Reading a nanobody interface on the AbiEii toxin

The target is an actinomycete nucleotidyl transferase, the AbiEii toxin of a type IV toxin-antitoxin system: MDPLHEQAVKIGLAATQRFGFALAGGYAVQAHGFLTRRSEDVDLFTSTGGDFDAAVVAALEAYRQAGLTAETTMVNPGFARLLLTDADGHSVRVEMGVDWRAHPPVTLEIGPVLHPDDTVGNKVAALYSRAEVRDFVDVNAVLRSGRYSADDLTRLAANADPGFDTGMFSVALSALDRIPDQAIAYHGLSESEIDRLRGRFREWDESLSSRERPDGV

The starting binder is a 123-residue nanobody: QVQLQESGGGLVQAGGSLRLSCAASGQTSSIANMGWFRQAPGKEREFVALIFLSTGITYYADSVQGRFTISRDNAETTVYLQMNSLKPEDTAVYYCAARSSGPYSRAESKYYWGQGTQVTVSS

Predicted structure:
Amino acid sequence: MDPLHEQAVKIGLAATQRFGFALAGGYAVQAHGFLTRRSEDVDLFTSTGGDFDAAVVAALEAYRQAGLTAETTMVNPGFARLLLTDADGHSVRVEMGVDWRAHPPVTLEIGPVLHPDDTVGNKVAALYSRAEVRDFVDVNAVLRSGRYSADDLTRLAANADPGFDTGMFSVALSALDRIPDQAIAYHGLSESEIDRLRGRFREWDESLSSRERPDGV
Amino acid sequence: QVQLQESGGGLVQAGGSLRLSCAASGQTSSIANMGWFRQAPGKEREFVALIFLSTGITYYADSVQGRFTISRDNAETTVYLQMNSLKPEDTAVYYCAARSSGPYSRAESKYYWGQGTQVTVSS
Repeated sequence: MDPLHEQAVKIGLAATQRFGFALAGGYAVQAHGFLTRRSEDVDLFTSTGGDFDAAVVAALEAYRQAGLTAETTMVNPGFARLLLTDADGHSVRVEMGVDWRAHPPVTLEIGPVLHPDDTVGNKVAALYSRAEVRDFVDVNAVLRSGRYSADDLTRLAANADPGFDTGMFSVALSALDRIPDQAIAYHGLSESEIDRLRGRFREWDESLSSRERPDGV
Repeated sequence: QVQLQESGGGLVQAGGSLRLSCAASGQTSSIANMGWFRQAPGKEREFVALIFLSTGITYYADSVQGRFTISRDNAETTVYLQMNSLKPEDTAVYYCAARSSGPYSRAESKYYWGQGTQVTVSS
């Protein structure tokens, strides 16, 4: 992990522990060993919003006491984006948010981390909503790990999303047919790895079509 | 919050055409996809068409493939449904839907629905 990003995670989690924050997003996926890639953002999420503004203030104060420049660049109900800058001029975005979770966080060496089920469920939800190349690459890494079946991932995403519809998810999976191999190769996959990725998602989509096609929810 | 406003419904003879519009307002930057659903009396709501906003990729229900086209205005968060070769079976209330994305959008990662616009296709 980038040293500034690791500092941002450790300080942020320590400052917001009493507010129930845990590491989420790309670095939570990495912390659980599904893939290794640098994330652009540090994501810190809690399941309770009542003290959210106080948690943001606590994080800003802790970052400043550690010698970082820390400022909010976006504030919405239950969400804040911070920009941290170190003395060398390196910067990182920290996103703080309120988000639903099924399980309490697990404690790893870096601090509280979103439970693996919630971490992978969030990745499937991102694929469902956006159907972008990196969403397929990330969910493929989870499938390739053998730690979650396609049925497990469908269940986890459905549990996390009151609007989840299996037929609409099949539509999102079908978006992969419109993504050229070059776009996937950009993320470091070989030609044979791309073929296996397409096979995994095709098999998943076929398993969904043993149910009726999208009928609206 | 996102609000959706449909327009363009009406009465048309079989074989005719209609164009539906759906304008989104509010926190539209979080919208990841938009689409159309329809509900005939006594039936469940069914999917019609979807567009993913970042890629422009479109999908259609089998029953409308080749007859309906979803599109959008890049300058504004508005989607359109061009409905050609209309059949009496297309008679329904048509609902616009939008879905938010991203980790912070989990509190907003749900479908937003318009009030619906009636389409009636006479034989």

Numbering runs sequentially along each chain, not by an antibody scheme. All structures and binding effects here come from computation, not laboratory tests.

The site includes the target's helical residues Y128 to R130 and M168 to R178, loop residues such as W100, E132 and D161, and strand residue F45. All three binder CDRs and part of the framework touch it. Every mutation is in the binder, and each variant is compared with the reference, the best design so far.

Variant 1. S101->H replaces a CDR3 serine lying against target R130. Predicted binding rises sharply, and this becomes the reference. The histidine packs on target A126 and S129, suggesting that its ring covers helix surface that serine cannot reach.

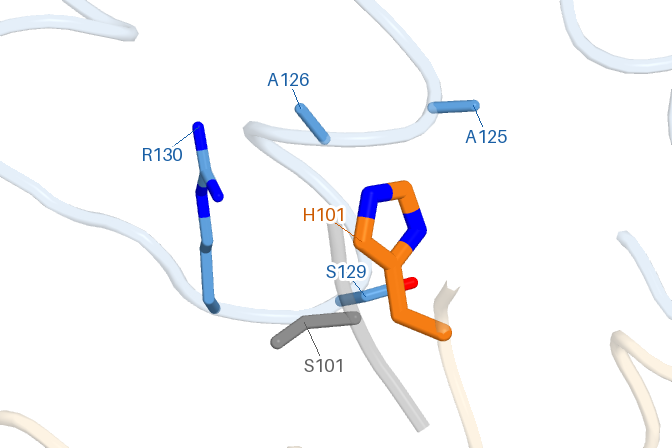
S101->H near target A126, S129 and R130, with the old side chain gray, the new one orange and target residues blue. These views use one predicted model apiece and draw its polar contacts as dashes; the text follows the consensus of the predictions, so the two can differ.

Variant 2. P103->R + Y111->W changes a CDR3 proline resting on target F45 and F79 and a tyrosine grazing target Y128, G163 and M168. The pair greatly weakens predicted binding and is discarded. The tryptophan hydrogen-bonds to target Y128 and packs on M168. The arginine forms a salt bridge with target E95 but sits near positive R130, and binder T58 loses its bond to target R178. Repulsion and lost aromatic packing may outweigh the gains.

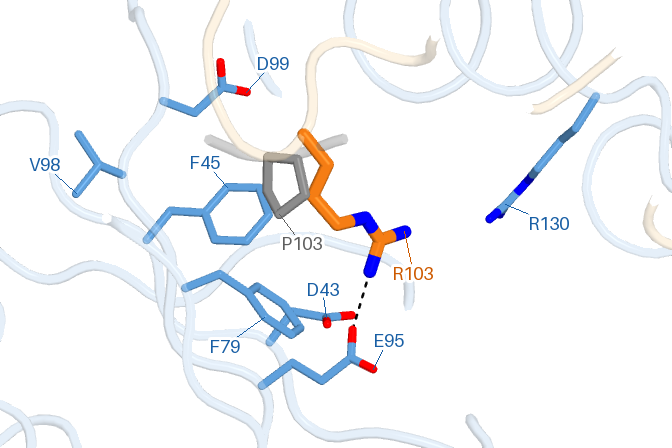
P103->R near target F45, F79, E95 and R130.

Variant 3. A32->P alters a CDR1 alanine packed on target S129. Modelled binding is much weaker, so alanine stays. No reliable pose emerges. Proline restricts the backbone and lacks an amide hydrogen, either of which could be costly so close to the target.

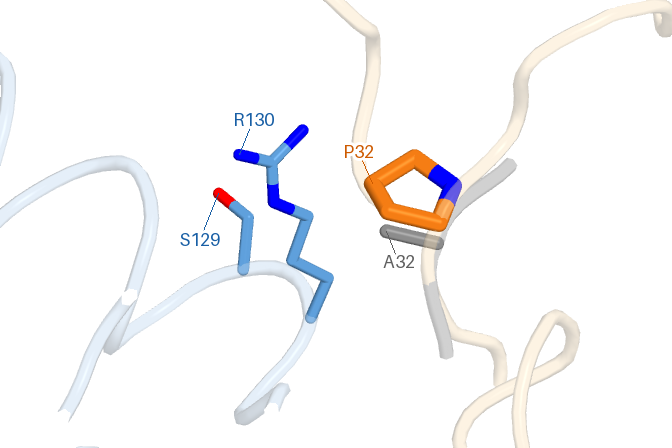
A32->P beside target S129 and R130.

Variant 4. L50->A + R99->L shortens a CDR2 leucine on target M168 and replaces a CDR3 arginine that packs on target Y128 and S129, hydrogen-bonds to S129 and pairs with D161. The predicted grip is far looser, and neither mutation is kept. The model cannot place the binder with confidence, and the two effects cannot be separated.

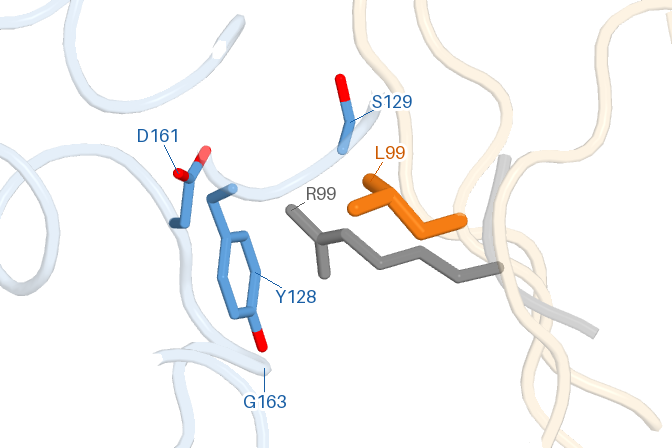
R99->L among target Y128, S129 and D161.

Variant 5. S54->R + H101->T changes a CDR2 serine hydrogen-bonded to target E132 and the histidine on target A126 and S129. With both introduced, computed binding falls steeply, so the reference stands. The arginine forms a salt bridge with target E132, while threonine touches S129 and R130 but misses A126. That lost packing may matter more than the new charge pair.

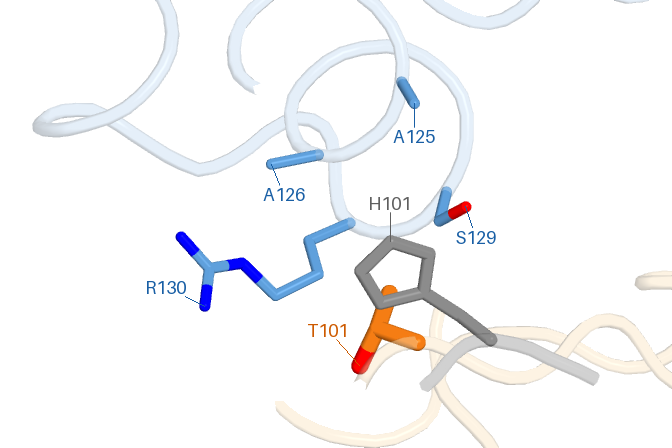
H101->T near target A126, S129 and R130.

Variant 6. N33->S + Y104->R replaces a CDR1 asparagine bonded to the backbone of target S129 and a CDR3 tyrosine that packs on target F79 and shares a backbone hydrogen bond with V98. The predicted change is a decrease, and both are dropped. Serine only brushes target S129, probably being too short to bond. Arginine shifts the backbone bond to target D99 and gives up the F79 packing.

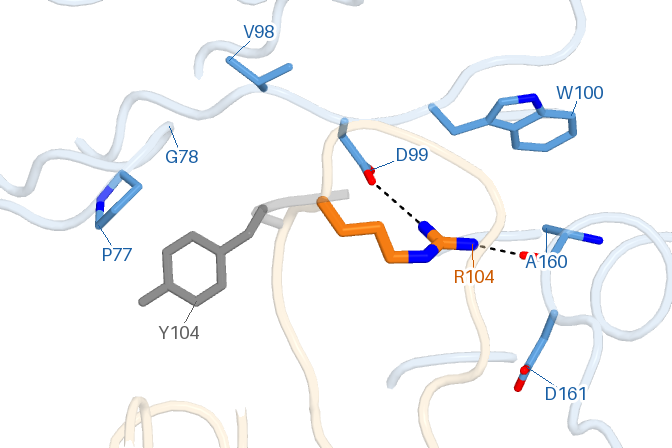
Y104->R near target V98, D99 and W100.

Variant 7. S54->D + P103->N alters the serine bonded to target E132 and the proline on target F45 and F79. This weakens modelled binding severely and is rejected. The pose is uncertain, but aspartate could repel the target glutamate, and asparagine lacks proline's rigidity.

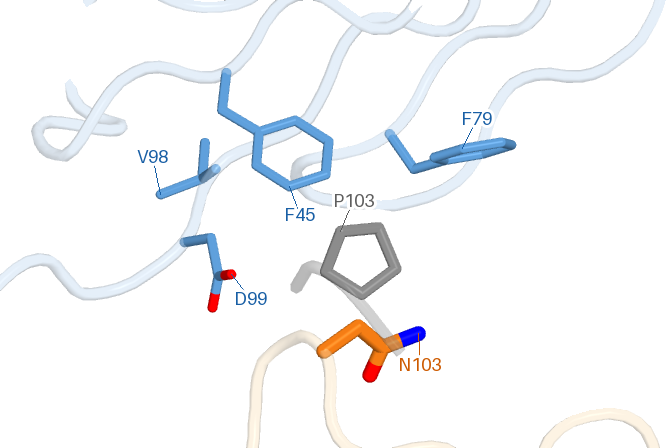
P103->N, laid onto the earlier design's pose, near target F45 and F79.

Variant 8. H101->T + Y111->I changes the histidine on target A126 and S129 and the tyrosine skimming target Y128, G163 and M168. Predicted binding is much weaker, and the reference is unchanged. Threonine again misses target A126, isoleucine packs on G163, and the binder shifts, with its I57 leaving target A175. Both threonine variants point to the histidine's value, though neither isolates it.

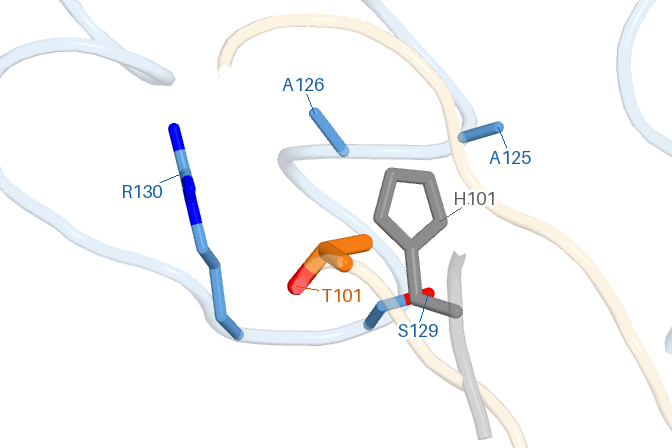
H101->T beside target A125, A126, S129 and R130.

Variant 9. R99->I + S109->R replaces the arginine engaging target Y128, S129 and D161 and a CDR3 serine at the edge of D161. The computed grip is far looser, so neither is retained. No dependable pose forms; adding a positive charge at binder position 109 does not appear to rescue this combination.

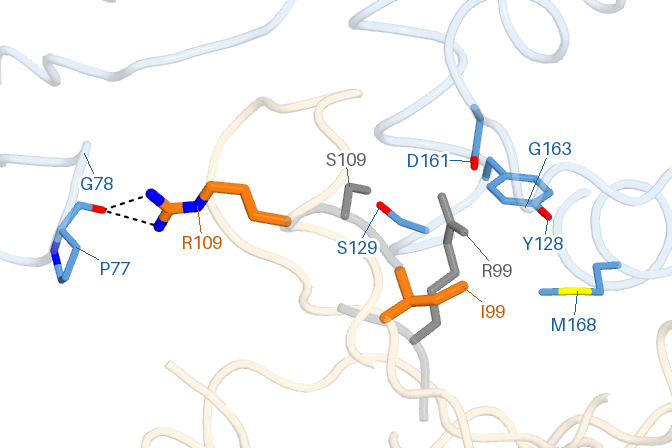
R99->I and S109->R near target Y128, S129, D161 and G163.

Variant 10. P103->G removes the proline ring from target F45 and F79. Predicted binding is greatly weakened, and proline stays. The binder has no well-defined pose. This single mutation suggests that the ring supplies packing, loop stiffness or both, which also fits the arginine and asparagine variants.

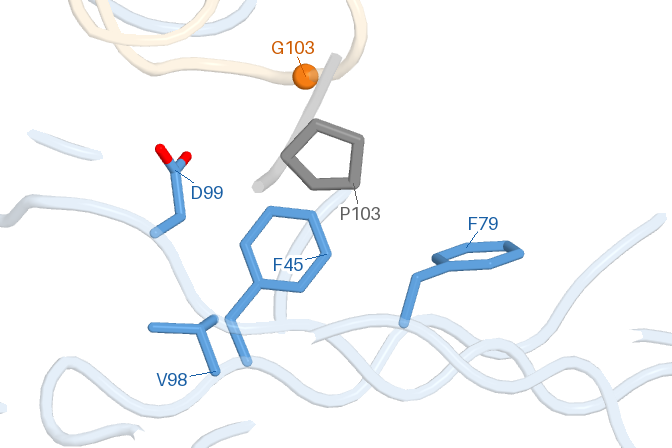
P103->G, laid onto the earlier design's pose, near target F45, F79, V98 and D99.

Variant 11. A32->G + R99->L trims the alanine on target S129 and replaces the arginine contacting target Y128, S129 and D161. Predicted binding increases, making this the reference. Leucine keeps the Y128 and S129 packing without the salt bridge. Binder G32, N33 and L99 all gain backbone hydrogen bonds to target S129. Binder S54 gains packing on target E132 and binder Y59 bonds to the target S174 backbone, while binder L50 eases off target M168. Glycine may allow a closer approach to the helix. Since R99->L also appears in variant 4, its effect seems to depend on context.

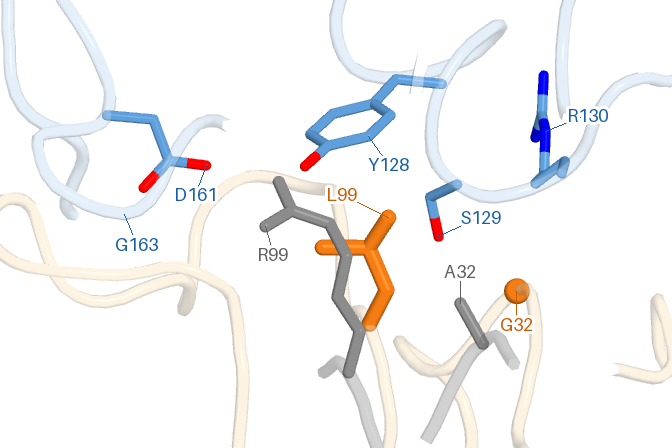
A32->G and R99->L near target Y128, S129, R130 and D161.

Variant 12. Q27->L + S109->E changes a CDR1 glutamine grazing target N76 and F79 and the serine bordering target D161 to G163. The pair sharply weakens expected binding and is set aside. No convincing pose results. Repulsion between the glutamate and target D161 is plausible but unproven.

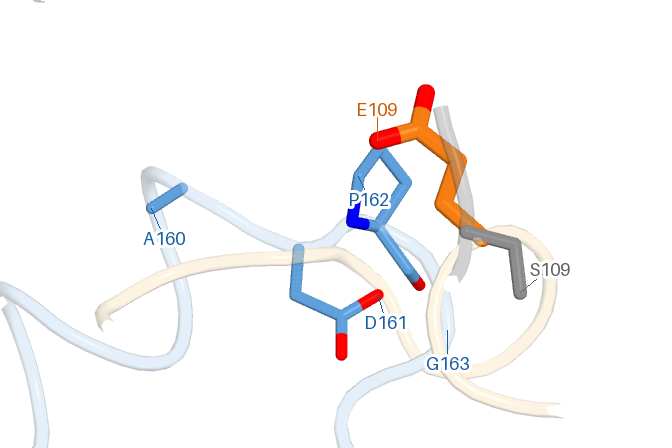
S109->E, laid onto the earlier design's pose, near target D161, P162 and G163.

Variant 13. T55->D + T58->Y alters CDR2 threonines, the first just reaching target A131, the second bonded through its backbone to target R178. Modelled binding is far weaker, and both threonines stay. The placement is unreliable, and the old contacts do not explain so large a loss.

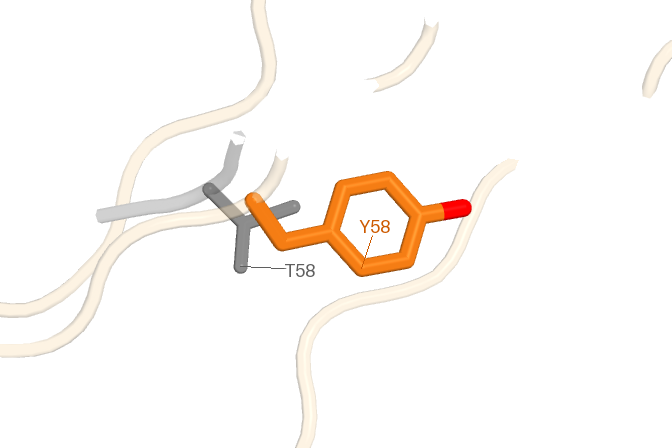
T58->Y, with no target residue close enough to be drawn.

Variant 14. G32->A + E108->S changes the glycine bonded to target S129 and a CDR3 glutamate lightly touching target P162. The predicted grip is much looser, so the reference holds. The pose is again unresolved. As in variant 4, binder A32 accompanies L99, hinting that the leucine needs glycine at 32, although each case carries another mutation.

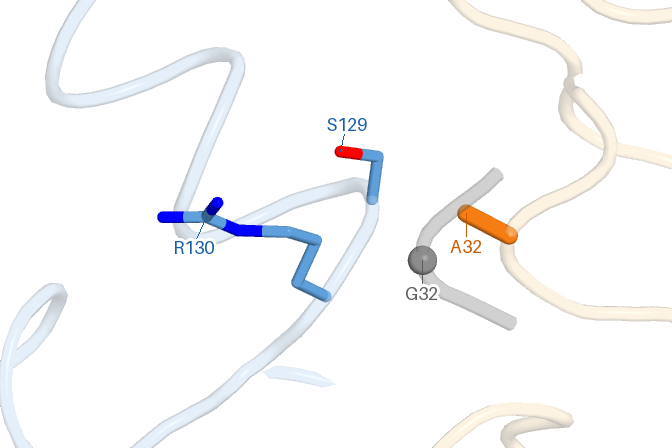
G32->A beside target S129 and R130.

Variant 15. Q27->E + L99->Y replaces the glutamine near target N76 and F79 and the leucine that packs on target Y128 and S129 and bonds to S129 through its backbone. Computed binding is weakened, and neither is carried forward. Glutamate only skims target P77. Tyrosine keeps the packing and hydrogen-bonds to target D161, but loses the backbone bond. That loss may outweigh new contacts from binder N33 and Y111 to target Y128, and from binder L50 to target M168.

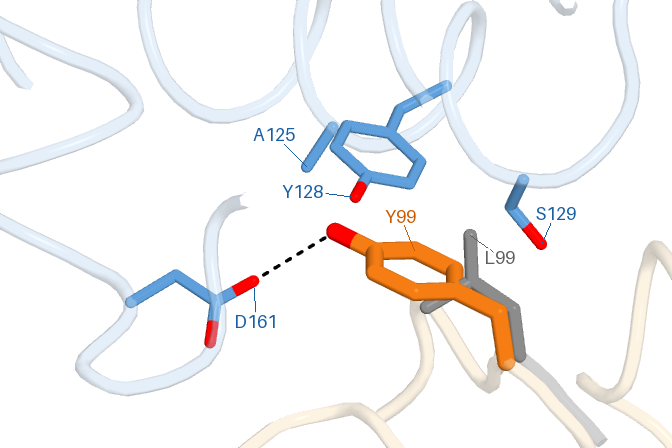
L99->Y among target A125, Y128, S129 and D161.

Variant 16. S29->F + G102->R enlarges a CDR1 serine at the fringe of target M74 and R81 and a CDR3 glycine just touching target D99. Predicted binding increases, and this becomes the reference. Phenylalanine packs on target M74, N76 and F79. Arginine forms a salt bridge with target D99 and bonds to the V98 backbone. Binder P103 gains a backbone bond with target W100, although binder H101 gives up contacts with target S129 and R130. Both new side chains suit their surroundings, so either could contribute.

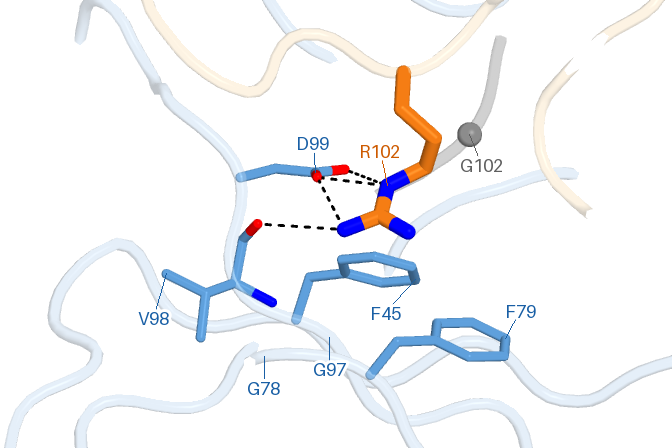
G102->R near target G97, V98 and D99.

Variant 17. L50->F + S105->N changes the leucine now barely reaching target M168 and a CDR3 serine brushing target W100 and A160. The pair greatly weakens predicted binding and is not kept. Phenylalanine packs on target M168 and V171, while asparagine finds no steady partner. Binder R102 abandons target V98 and D99 for E95, and binder P103 loses its bond to target W100. Disturbing these CDR3 contacts probably costs more than the added packing returns.

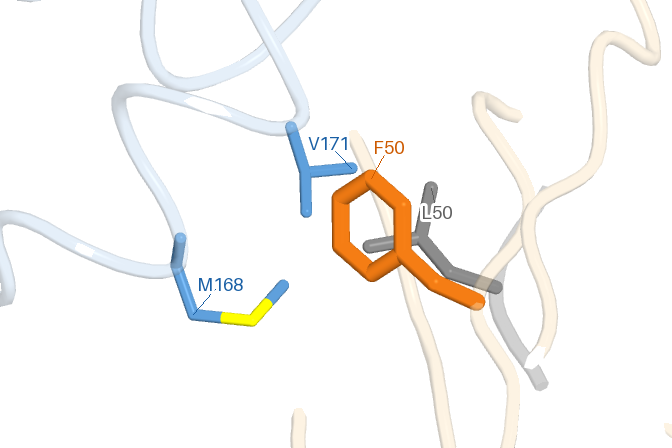
L50->F beside target M168 and V171.

The best design overall is variant 16, carrying S29->F + A32->G + R99->L + S101->H + G102->R. It has a confidently modelled interface and is predicted to bind far better than the start.

Its sequence is: QVQLQESGGGLVQAGGSLRLSCAASGQTFSIGNMGWFRQAPGKEREFVALIFLSTGITYYADSVQGRFTISRDNAETTVYLQMNSLKPEDTAVYYCAALSHRPYSRAESKYYWGQGTQVTVSS

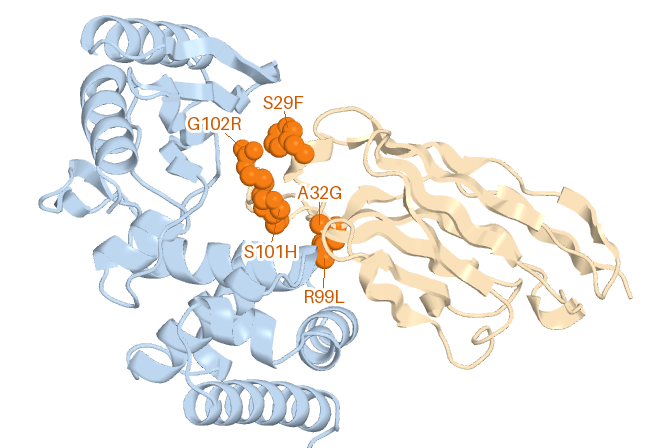
The whole final complex, with the target pale blue, the binder pale orange and side chains that differ from the start as orange spheres.

The predictions favor a close fit around target S129, with backbone hydrogen bonds from binder G32, N33, L99 and H101. This suggests glycine at 32, paired with leucine at 99 to cover target Y128, asparagine at 33, and histidine at 101 to reach target A126. They also favor, as a pair, an aromatic ring at binder 29 against target M74 and F79 and arginine at 102 facing target D99. Proline should stay at binder 103.

The rest of the modelled interface is inherited. Binder F37 and F47 cover target M168, and binder F52 lies across target S129 to A131 and A172. Binder S54 offers target E132 a small hydrogen-bond donor, binder I57 to Y59 hold the target helix from V171 to R178, and binder R106 and K110 meet target W100 and D161.

The clearest things to avoid are proline at binder 32 and glycine at 103. Paired mutations caution, less firmly, against acidic residues near target E132 or D161, threonine at binder 101, and any new contact that comes at the expense of the backbone bonds to target S129, W100 or R178.